The starting design is an antibody Fv of 227 residues, modelled with its three heavy-chain CDR loops against a flavin reductase from Krasilnikovia cinnamomea.

Target sequence: MTASSPDEHVGQRPTWLCRACAQPWPCPDARRELLQEFQGFTSVLTIYLSAQMCEAIQDFALHHDAPPPNLYQRFLGWVRSPESGEEPSA

Starting design: VH: QVQLQQPGTELVKPGASVKLSCKASGYNFEIRNMHWVKQRPGQGLEWIGHILPFIGETNYNEKFKRMATLTVDKSSSTAYMQLSSLTSEDSAVYYCARSKSFKNPAMDYWGQGTSVTVSS VL: EIQMTQTTSSLSASLGDRVTISCRASQDVSDYLNWYQQKPDGTVKLLIYYASKLQSGVPSRFSGSGSGTDYSLTISNLEQEDIATYFCQQTDDLPLTFGGGTKLEIK

The two are predicted to dock like this:
Amino acid sequence: MTASSPDEHVGQRPTWLCRACAQPWPCPDARRELLQEFQGFTSVLTIYLSAQMCEAIQDFALHHDAPPPNLYQRFLGWVRSPESGEEPSA
Amino acid sequence: QVQLQQPGTELVKPGASVKLSCKASGYNFEIRNMHWVKQRPGQGLEWIGHILPFIGETNYNEKFKRMATLTVDKSSSTAYMQLSSLTSEDSAVYYCARSKSFKNPAMDYWGQGTSVTVSS
Amino acid sequence: EIQMTQTTSSLSASLGDRVTISCRASQDVSDYLNWYQQKPDGTVKLLIYYASKLQSGVPSRFSGSGSGTDYSLTISNLEQEDIATYFCQQTDDLPLTFGGGTKLEIK
Repeated sequence: MTASSPDEHVGQRPTWLCRACAQPWPCPDARRELLQEFQGFTSVLTIYLSAQMCEAIQDFALHHDAPPPNLYQRFLGWVRSPESGEEPSA
Repeated sequence: QVQLQQPGTELVKPGASVKLSCKASGYNFEIRNMHWVKQRPGQGLEWIGHILPFIGETNYNEKFKRMATLTVDKSSSTAYMQLSSLTSEDSAVYYCARSKSFKNPAMDYWGQGTSVTVSS
Repeated sequence: EIQMTQTTSSLSASLGDRVTISCRASQDVSDYLNWYQQKPDGTVKLLIYYASKLQSGVPSRFSGSGSGTDYSLTISNLEQEDIATYFCQQTDDLPLTFGGGTKLEIK
């Protein structure tokens, strides 16, 4: 695994752990960065995250009998109700 | 550190095709448009088009639409541009450049460019 | 398509000078106007985006101004490293288009 800089928080396939911090992706830093990147374009962010979730489901199926529970909450549930760990003090 | 790596030179015969590569690192490749820009020797810059890697959506300058095809390989974070039916007018340096953000198409990082020479 | 014109194709200036490079768009581009520097070795860098915003890592001697159809890049206190060709670019409408470039030489 090639280590990335602290500001490159992307999911590593096939595990979907964050390349920079090893937390389940989208990690808190990735969520904050994505919300900022897509400010005003939440529908596009939702499409992007849905595509990532579909890829993750495929990867988990190849390595597990069933995907982990709560993937929707993990990939999409925070877009409209940010968790405290990703909520900016803005 | 954001980097866009391109091969330095390509030699191509008239009428042939070439596939140019641009390997990206240091940022989330999937969510920012990758642009391609042509520069003939001693000339200005011409925008060829861009591609958004996570969905593959492309926009082309009409001037290049019939000869250029933009693709990506998300697993290797590599953008490609195929140029077909090359003539001497296509001899140029071809740059890849990423958008500054999803919303801002200013090109904040550029590859070093690939010099394509079309000669018999 | 929006045409971008840089009427001065080359200019010469002395070290320490203030230089202004002009760019005119064929229609109002609403400040969606960028400036790029291309060094003689072909290296291209973004200097200014959205008409007047300085890109991270770019020296403050570079500044952008203008609105509507008329935009300018100003380089104060010219240094040897500023030998380059400067391009404006509009991003208001597709296709994205560049000016023809202004080559800056140091006397």

Every structure and every effect on binding described here is computed rather than measured. Binder residues carry the prefix H: (heavy) or L: (light) and are numbered sequentially along each chain; target residues have no prefix.

In CDR-H1, H:N28 touches V10 and hydrogen-bonds to Y48, H:E30 rests on Y48, H:I31 lies against E37, F38 and Y48, and H:R32 forms a salt bridge with E37. H:F54 of CDR-H2 also meets Y48. In CDR-H3, H:F102 sits among E37, F38, F41 and V44 and makes a backbone hydrogen bond to E37, while H:K103 leans on F41 and hydrogen-bonds to the backbone of Q39.

Where L:Y32K is made, in the first trial, the binder's predicted affinity climbs. Neither tyrosine nor lysine makes lasting contact with the target from this CDR-L1 position, so the contacts do not explain the gain. The mutation is carried forward.

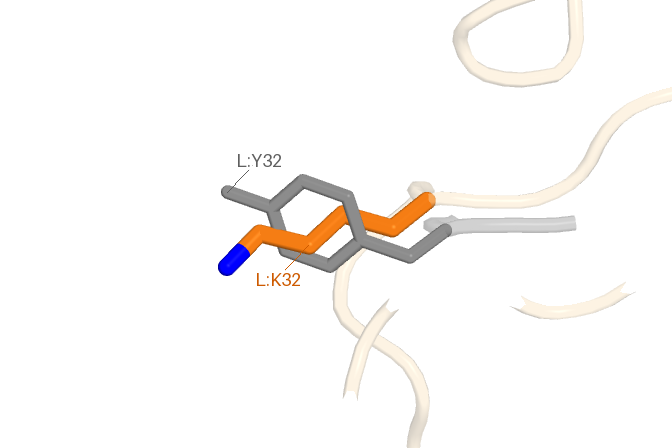
L:Y32K, with the old side chain gray and the new one orange; target residues, blue in these close-ups, are too distant to be drawn here. In every panel, a dashed line is a polar contact in that particular model; the text follows the consensus of the predictions, so the two can differ.

The H:F102M variant is expected to show weaker binding than the best design so far. Methionine keeps the backbone hydrogen bond and the contacts with E37, F38 and F41, but no longer reaches V44. A flexible chain probably fills this largely hydrophobic patch less completely than a flat ring. H:F102 stays.

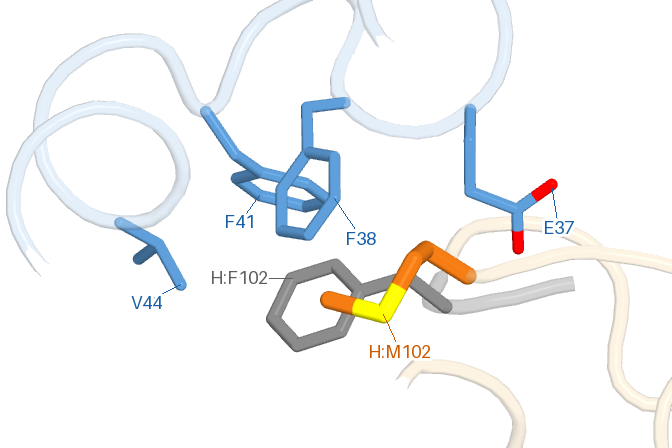
H:F102M with target residues E37, F38, F41 and V44.

Should the binder carry H:F54L, its affinity is predicted to fall. Leucine retains Y48 and adds I47. Elsewhere, H:N28 settles against Y48, H:S101 meets E37 and H:R98 pairs with E8, while H:I31 leaves E37 and H:G26 loses a backbone hydrogen bond to E8. The new contacts do not compensate, perhaps because an aromatic ring suits Y48 better, and the mutation is dropped.

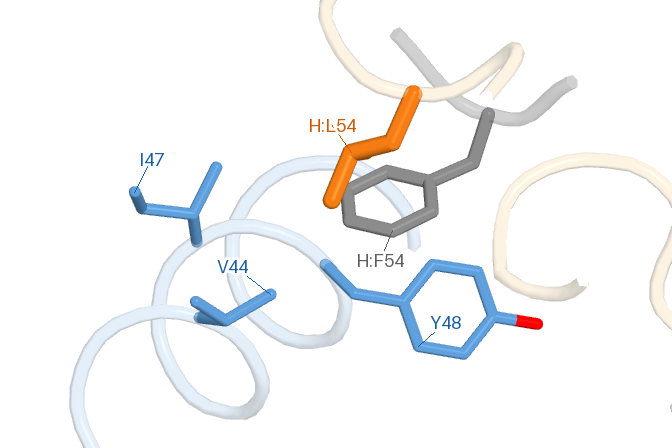
H:F54L with target residues V44, I47 and Y48.

Relative to the best design so far, H:E30L together with H:I55L is predicted to bind better. H:L30 lies on Y48 as the glutamate did, and H:L55 in CDR-H2 grazes I47, where isoleucine had no stable contact. The H:G26 backbone bond to E8 is lost. Leucine may be a better neighbour for the tyrosine ring than a charged carboxylate, but neither mutation is tested alone. Both are kept.

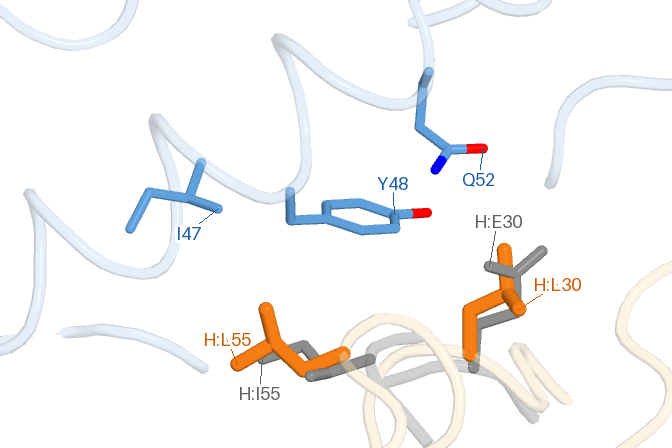
H:E30L and H:I55L with target residues I47, Y48 and Q52.

The modelled interaction made by the variant combining H:F54M and H:S101R loses much of its strength against the best design so far. H:F54 by now spans V44, I47 and Y48, and methionine gives up V44. In CDR-H3, arginine lies along Q36 and E37, where serine only brushed E37, and H:F102 loses its packing against E37. Either mutation could be responsible, and neither is retained.

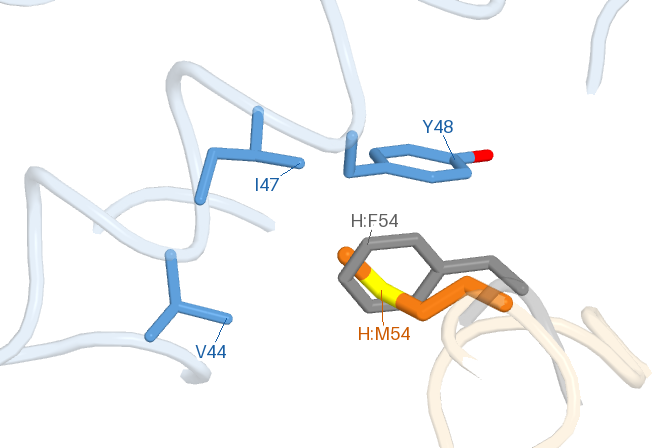
H:F54M with target residues V44, I47 and Y48.

Computed scoring of H:F102Q against the target places it far below the best design so far. Glutamine still touches E37, F38 and F41, but loses V44 and the backbone hydrogen bond, and H:I31 comes away from E37. A polar amide seems a poor substitute for a ring beside the target's phenylalanines, and it is discarded.

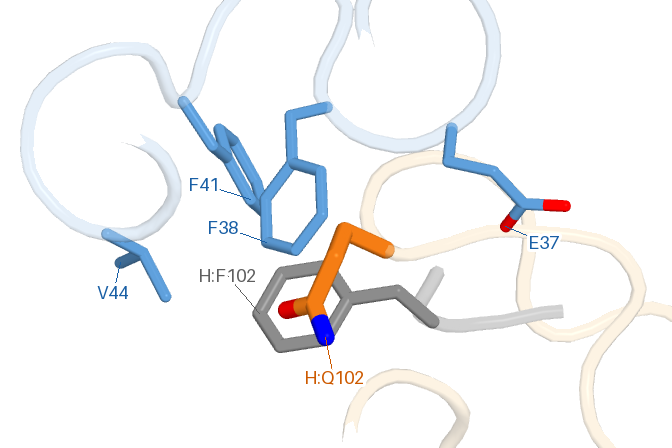
H:F102Q with target residues E37, F38, F41 and V44.

Where H:F54Y is made, predicted affinity drops sharply. The variant cannot be placed reliably on the target, so there is nothing to compare with phenylalanine's hold on V44, I47 and Y48. Tyrosine adds only a hydroxyl, which may lack room or a hydrogen-bonding partner on this surface. Phenylalanine remains.

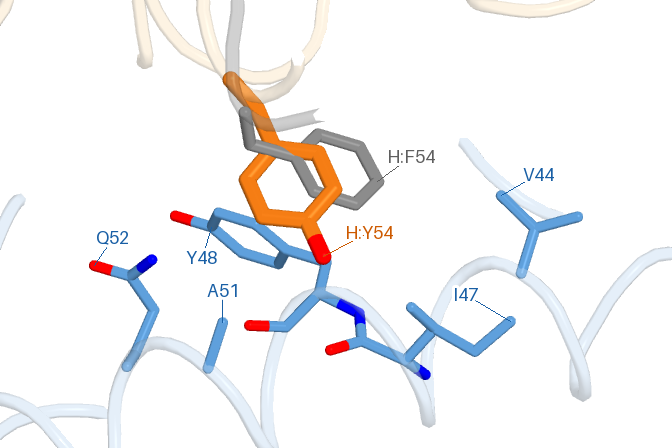
H:F54Y with target residues V44, I47, Y48, A51 and Q52.

The variant carrying H:N28K and H:I31H is expected to show far weaker binding than the best design so far. Asparagine linked V10 and Y48, and isoleucine lay against E37, F38 and Y48; their replacements yield no trustworthy binding geometry. Lysine might forfeit the hydrogen bond to Y48, or histidine might fit poorly against the aromatic rings, but the effects cannot be separated. Both are set aside.

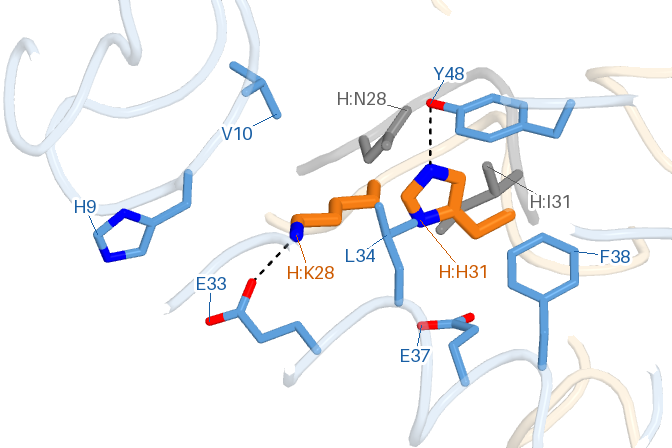
H:N28K and H:I31H with target residues including V10, E37, F38 and Y48.

Should the binder carry H:F54I, its computed affinity will fall steeply. Isoleucine holds I47 and Y48 but not V44, H:I31 leaves E37, and H:R32 trades its salt bridge with E37 for one with E8. The shorter, branched side chain appears unable to cover the same surface as the ring, and it is not adopted.

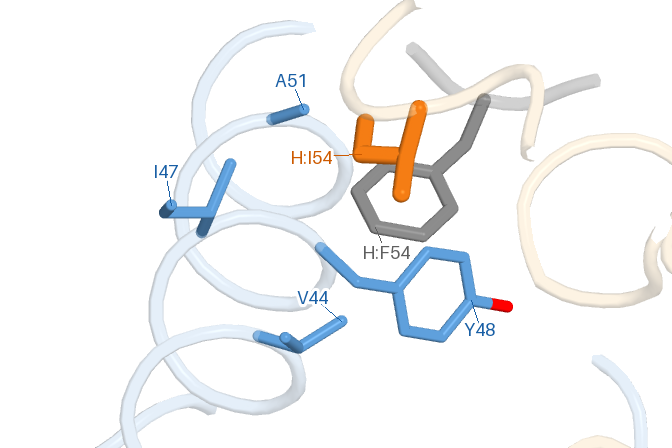
H:F54I with target residues V44, I47, Y48 and A51.

Relative to the best design so far, H:R98K is predicted to bind better. Neither residue at this CDR-H3 position touches the target consistently. However, H:R32 now bridges to E8 as well as E37, and H:S101 closes onto E37 as H:I31 withdraws from it. The benefit is presumably indirect, with the smaller cation letting the loops settle differently. The mutation is carried forward.

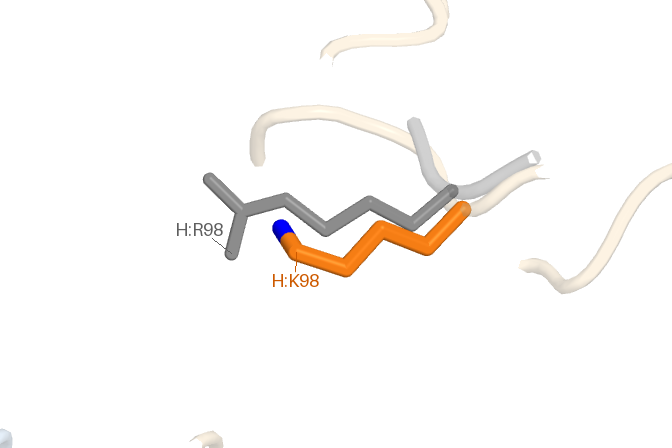
H:R98K, with no target residue near enough to be drawn.

The modelled interaction made by the H:F102E variant is far weaker than that of the best design so far. Glutamate preserves the backbone hydrogen bond and contact with E37 and F38, but loses F41 and V44. A negative charge beside E37, on an otherwise nonpolar patch, is probably both repelled and costly to bury. The mutation is rejected.

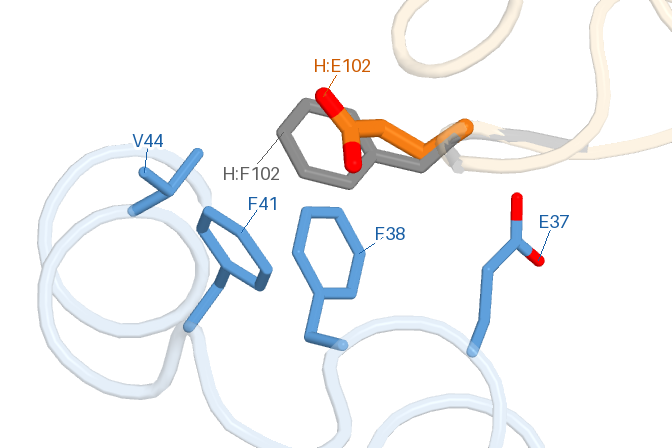
H:F102E with target residues E37, F38, F41 and V44.

Computed scoring of H:K103D places it about level with the best design so far. Aspartate still rests on F41, although the hydrogen bond to the Q39 backbone disappears. Neither that bond nor the positive charge seems essential. With nothing gained, lysine stays.

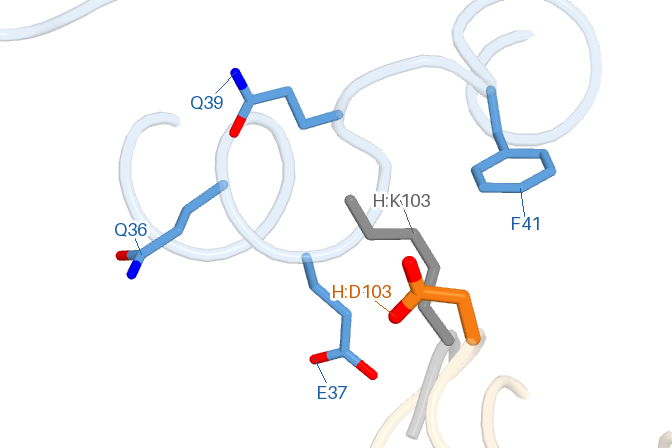
H:K103D with target residues Q36, E37, Q39 and F41.

Where H:Y27L is made, predicted affinity falls. Leucine in CDR-H1 presses on E8, which tyrosine only skimmed. The start of the heavy chain also engages the target: H:Q1 makes a backbone hydrogen bond to D7, and H:V2 lies against S5 with a bond between their backbones. These added contacts leave the decline unexplained, and tyrosine is retained.

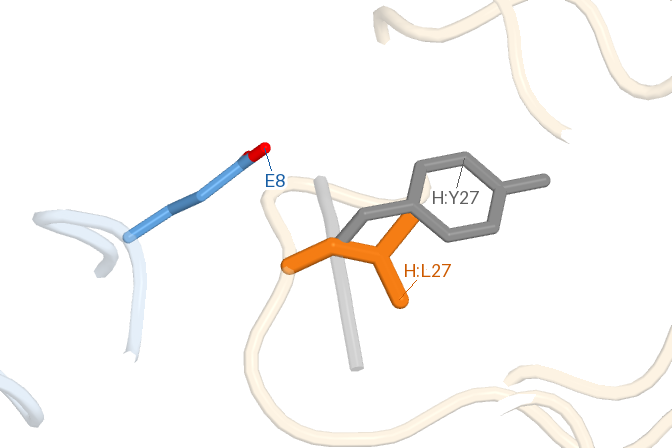
H:Y27L with target residue E8.

The H:R32E variant is expected to bind far more weakly than the best design so far. Arginine formed salt bridges with E8 and E37, whereas the glutamate variant finds no dependable placement. The likely cause is that reversing the charge turns attraction to these acidic residues into repulsion. Arginine is kept.

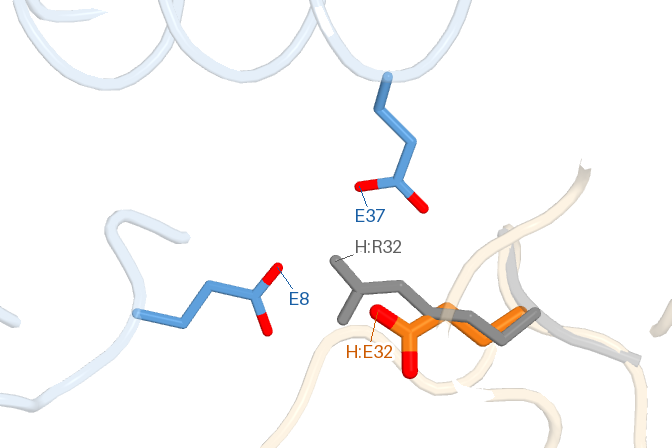
H:R32E, laid onto the earlier design's pose, with target residues E8 and E37.

Should the binder carry H:L55N, its predicted affinity will hold roughly steady. Asparagine loses leucine's glancing contact with I47, which suggests that this contact contributes little. Leucine stays in place.

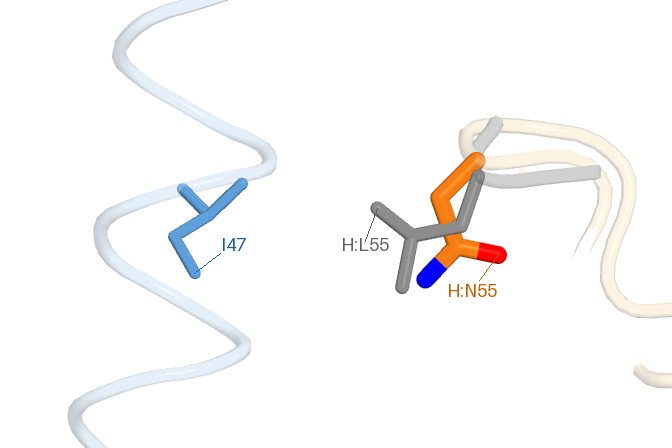
H:L55N with target residue I47.

The best design overall carries L:Y32K, H:E30L, H:I55L and H:R98K. It is predicted to bind far better than the starting design, and its interface is modelled with confidence.

Final design: VH: QVQLQQPGTELVKPGASVKLSCKASGYNFLIRNMHWVKQRPGQGLEWIGHILPFLGETNYNEKFKRMATLTVDKSSSTAYMQLSSLTSEDSAVYYCAKSKSFKNPAMDYWGQGTSVTVSS VL: EIQMTQTTSSLSASLGDRVTISCRASQDVSDKLNWYQQKPDGTVKLLIYYASKLQSGVPSRFSGSGSGTDYSLTISNLEQEDIATYFCQQTDDLPLTFGGGTKLEIK

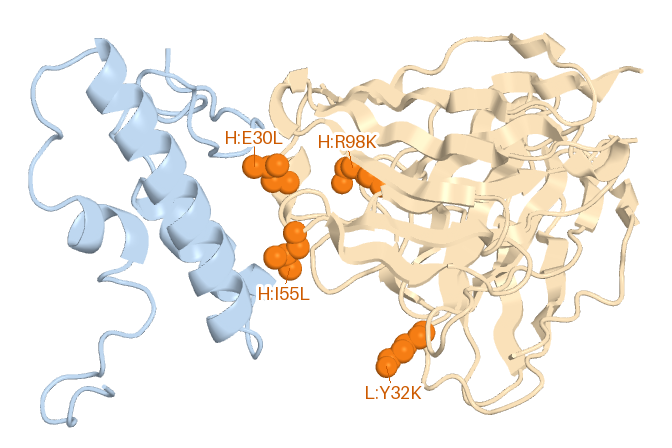
The final complex, with the target pale blue, the binder pale orange and the side chains that differ from the start as orange spheres.

Against this target, the predictions favor phenylalanine at both H:102, covering E37, F38, F41 and V44, and H:54, covering V44, I47 and Y48. They also favor a positive side chain at H:32, where arginine pairs with E8 and E37. H:N28 and H:I31, beside Y48, are best retained, although they were only changed together. Leucines at H:30 and H:55 help as a pair, and lysines at H:98 and L:32 help without steady contact of their own. H:55 tolerates asparagine and H:103 aspartate. The changes to avoid are flexible, polar or acidic replacements at H:102, aliphatic side chains or an added hydroxyl at H:54, a negative charge at H:32, and leucine in place of H:Y27.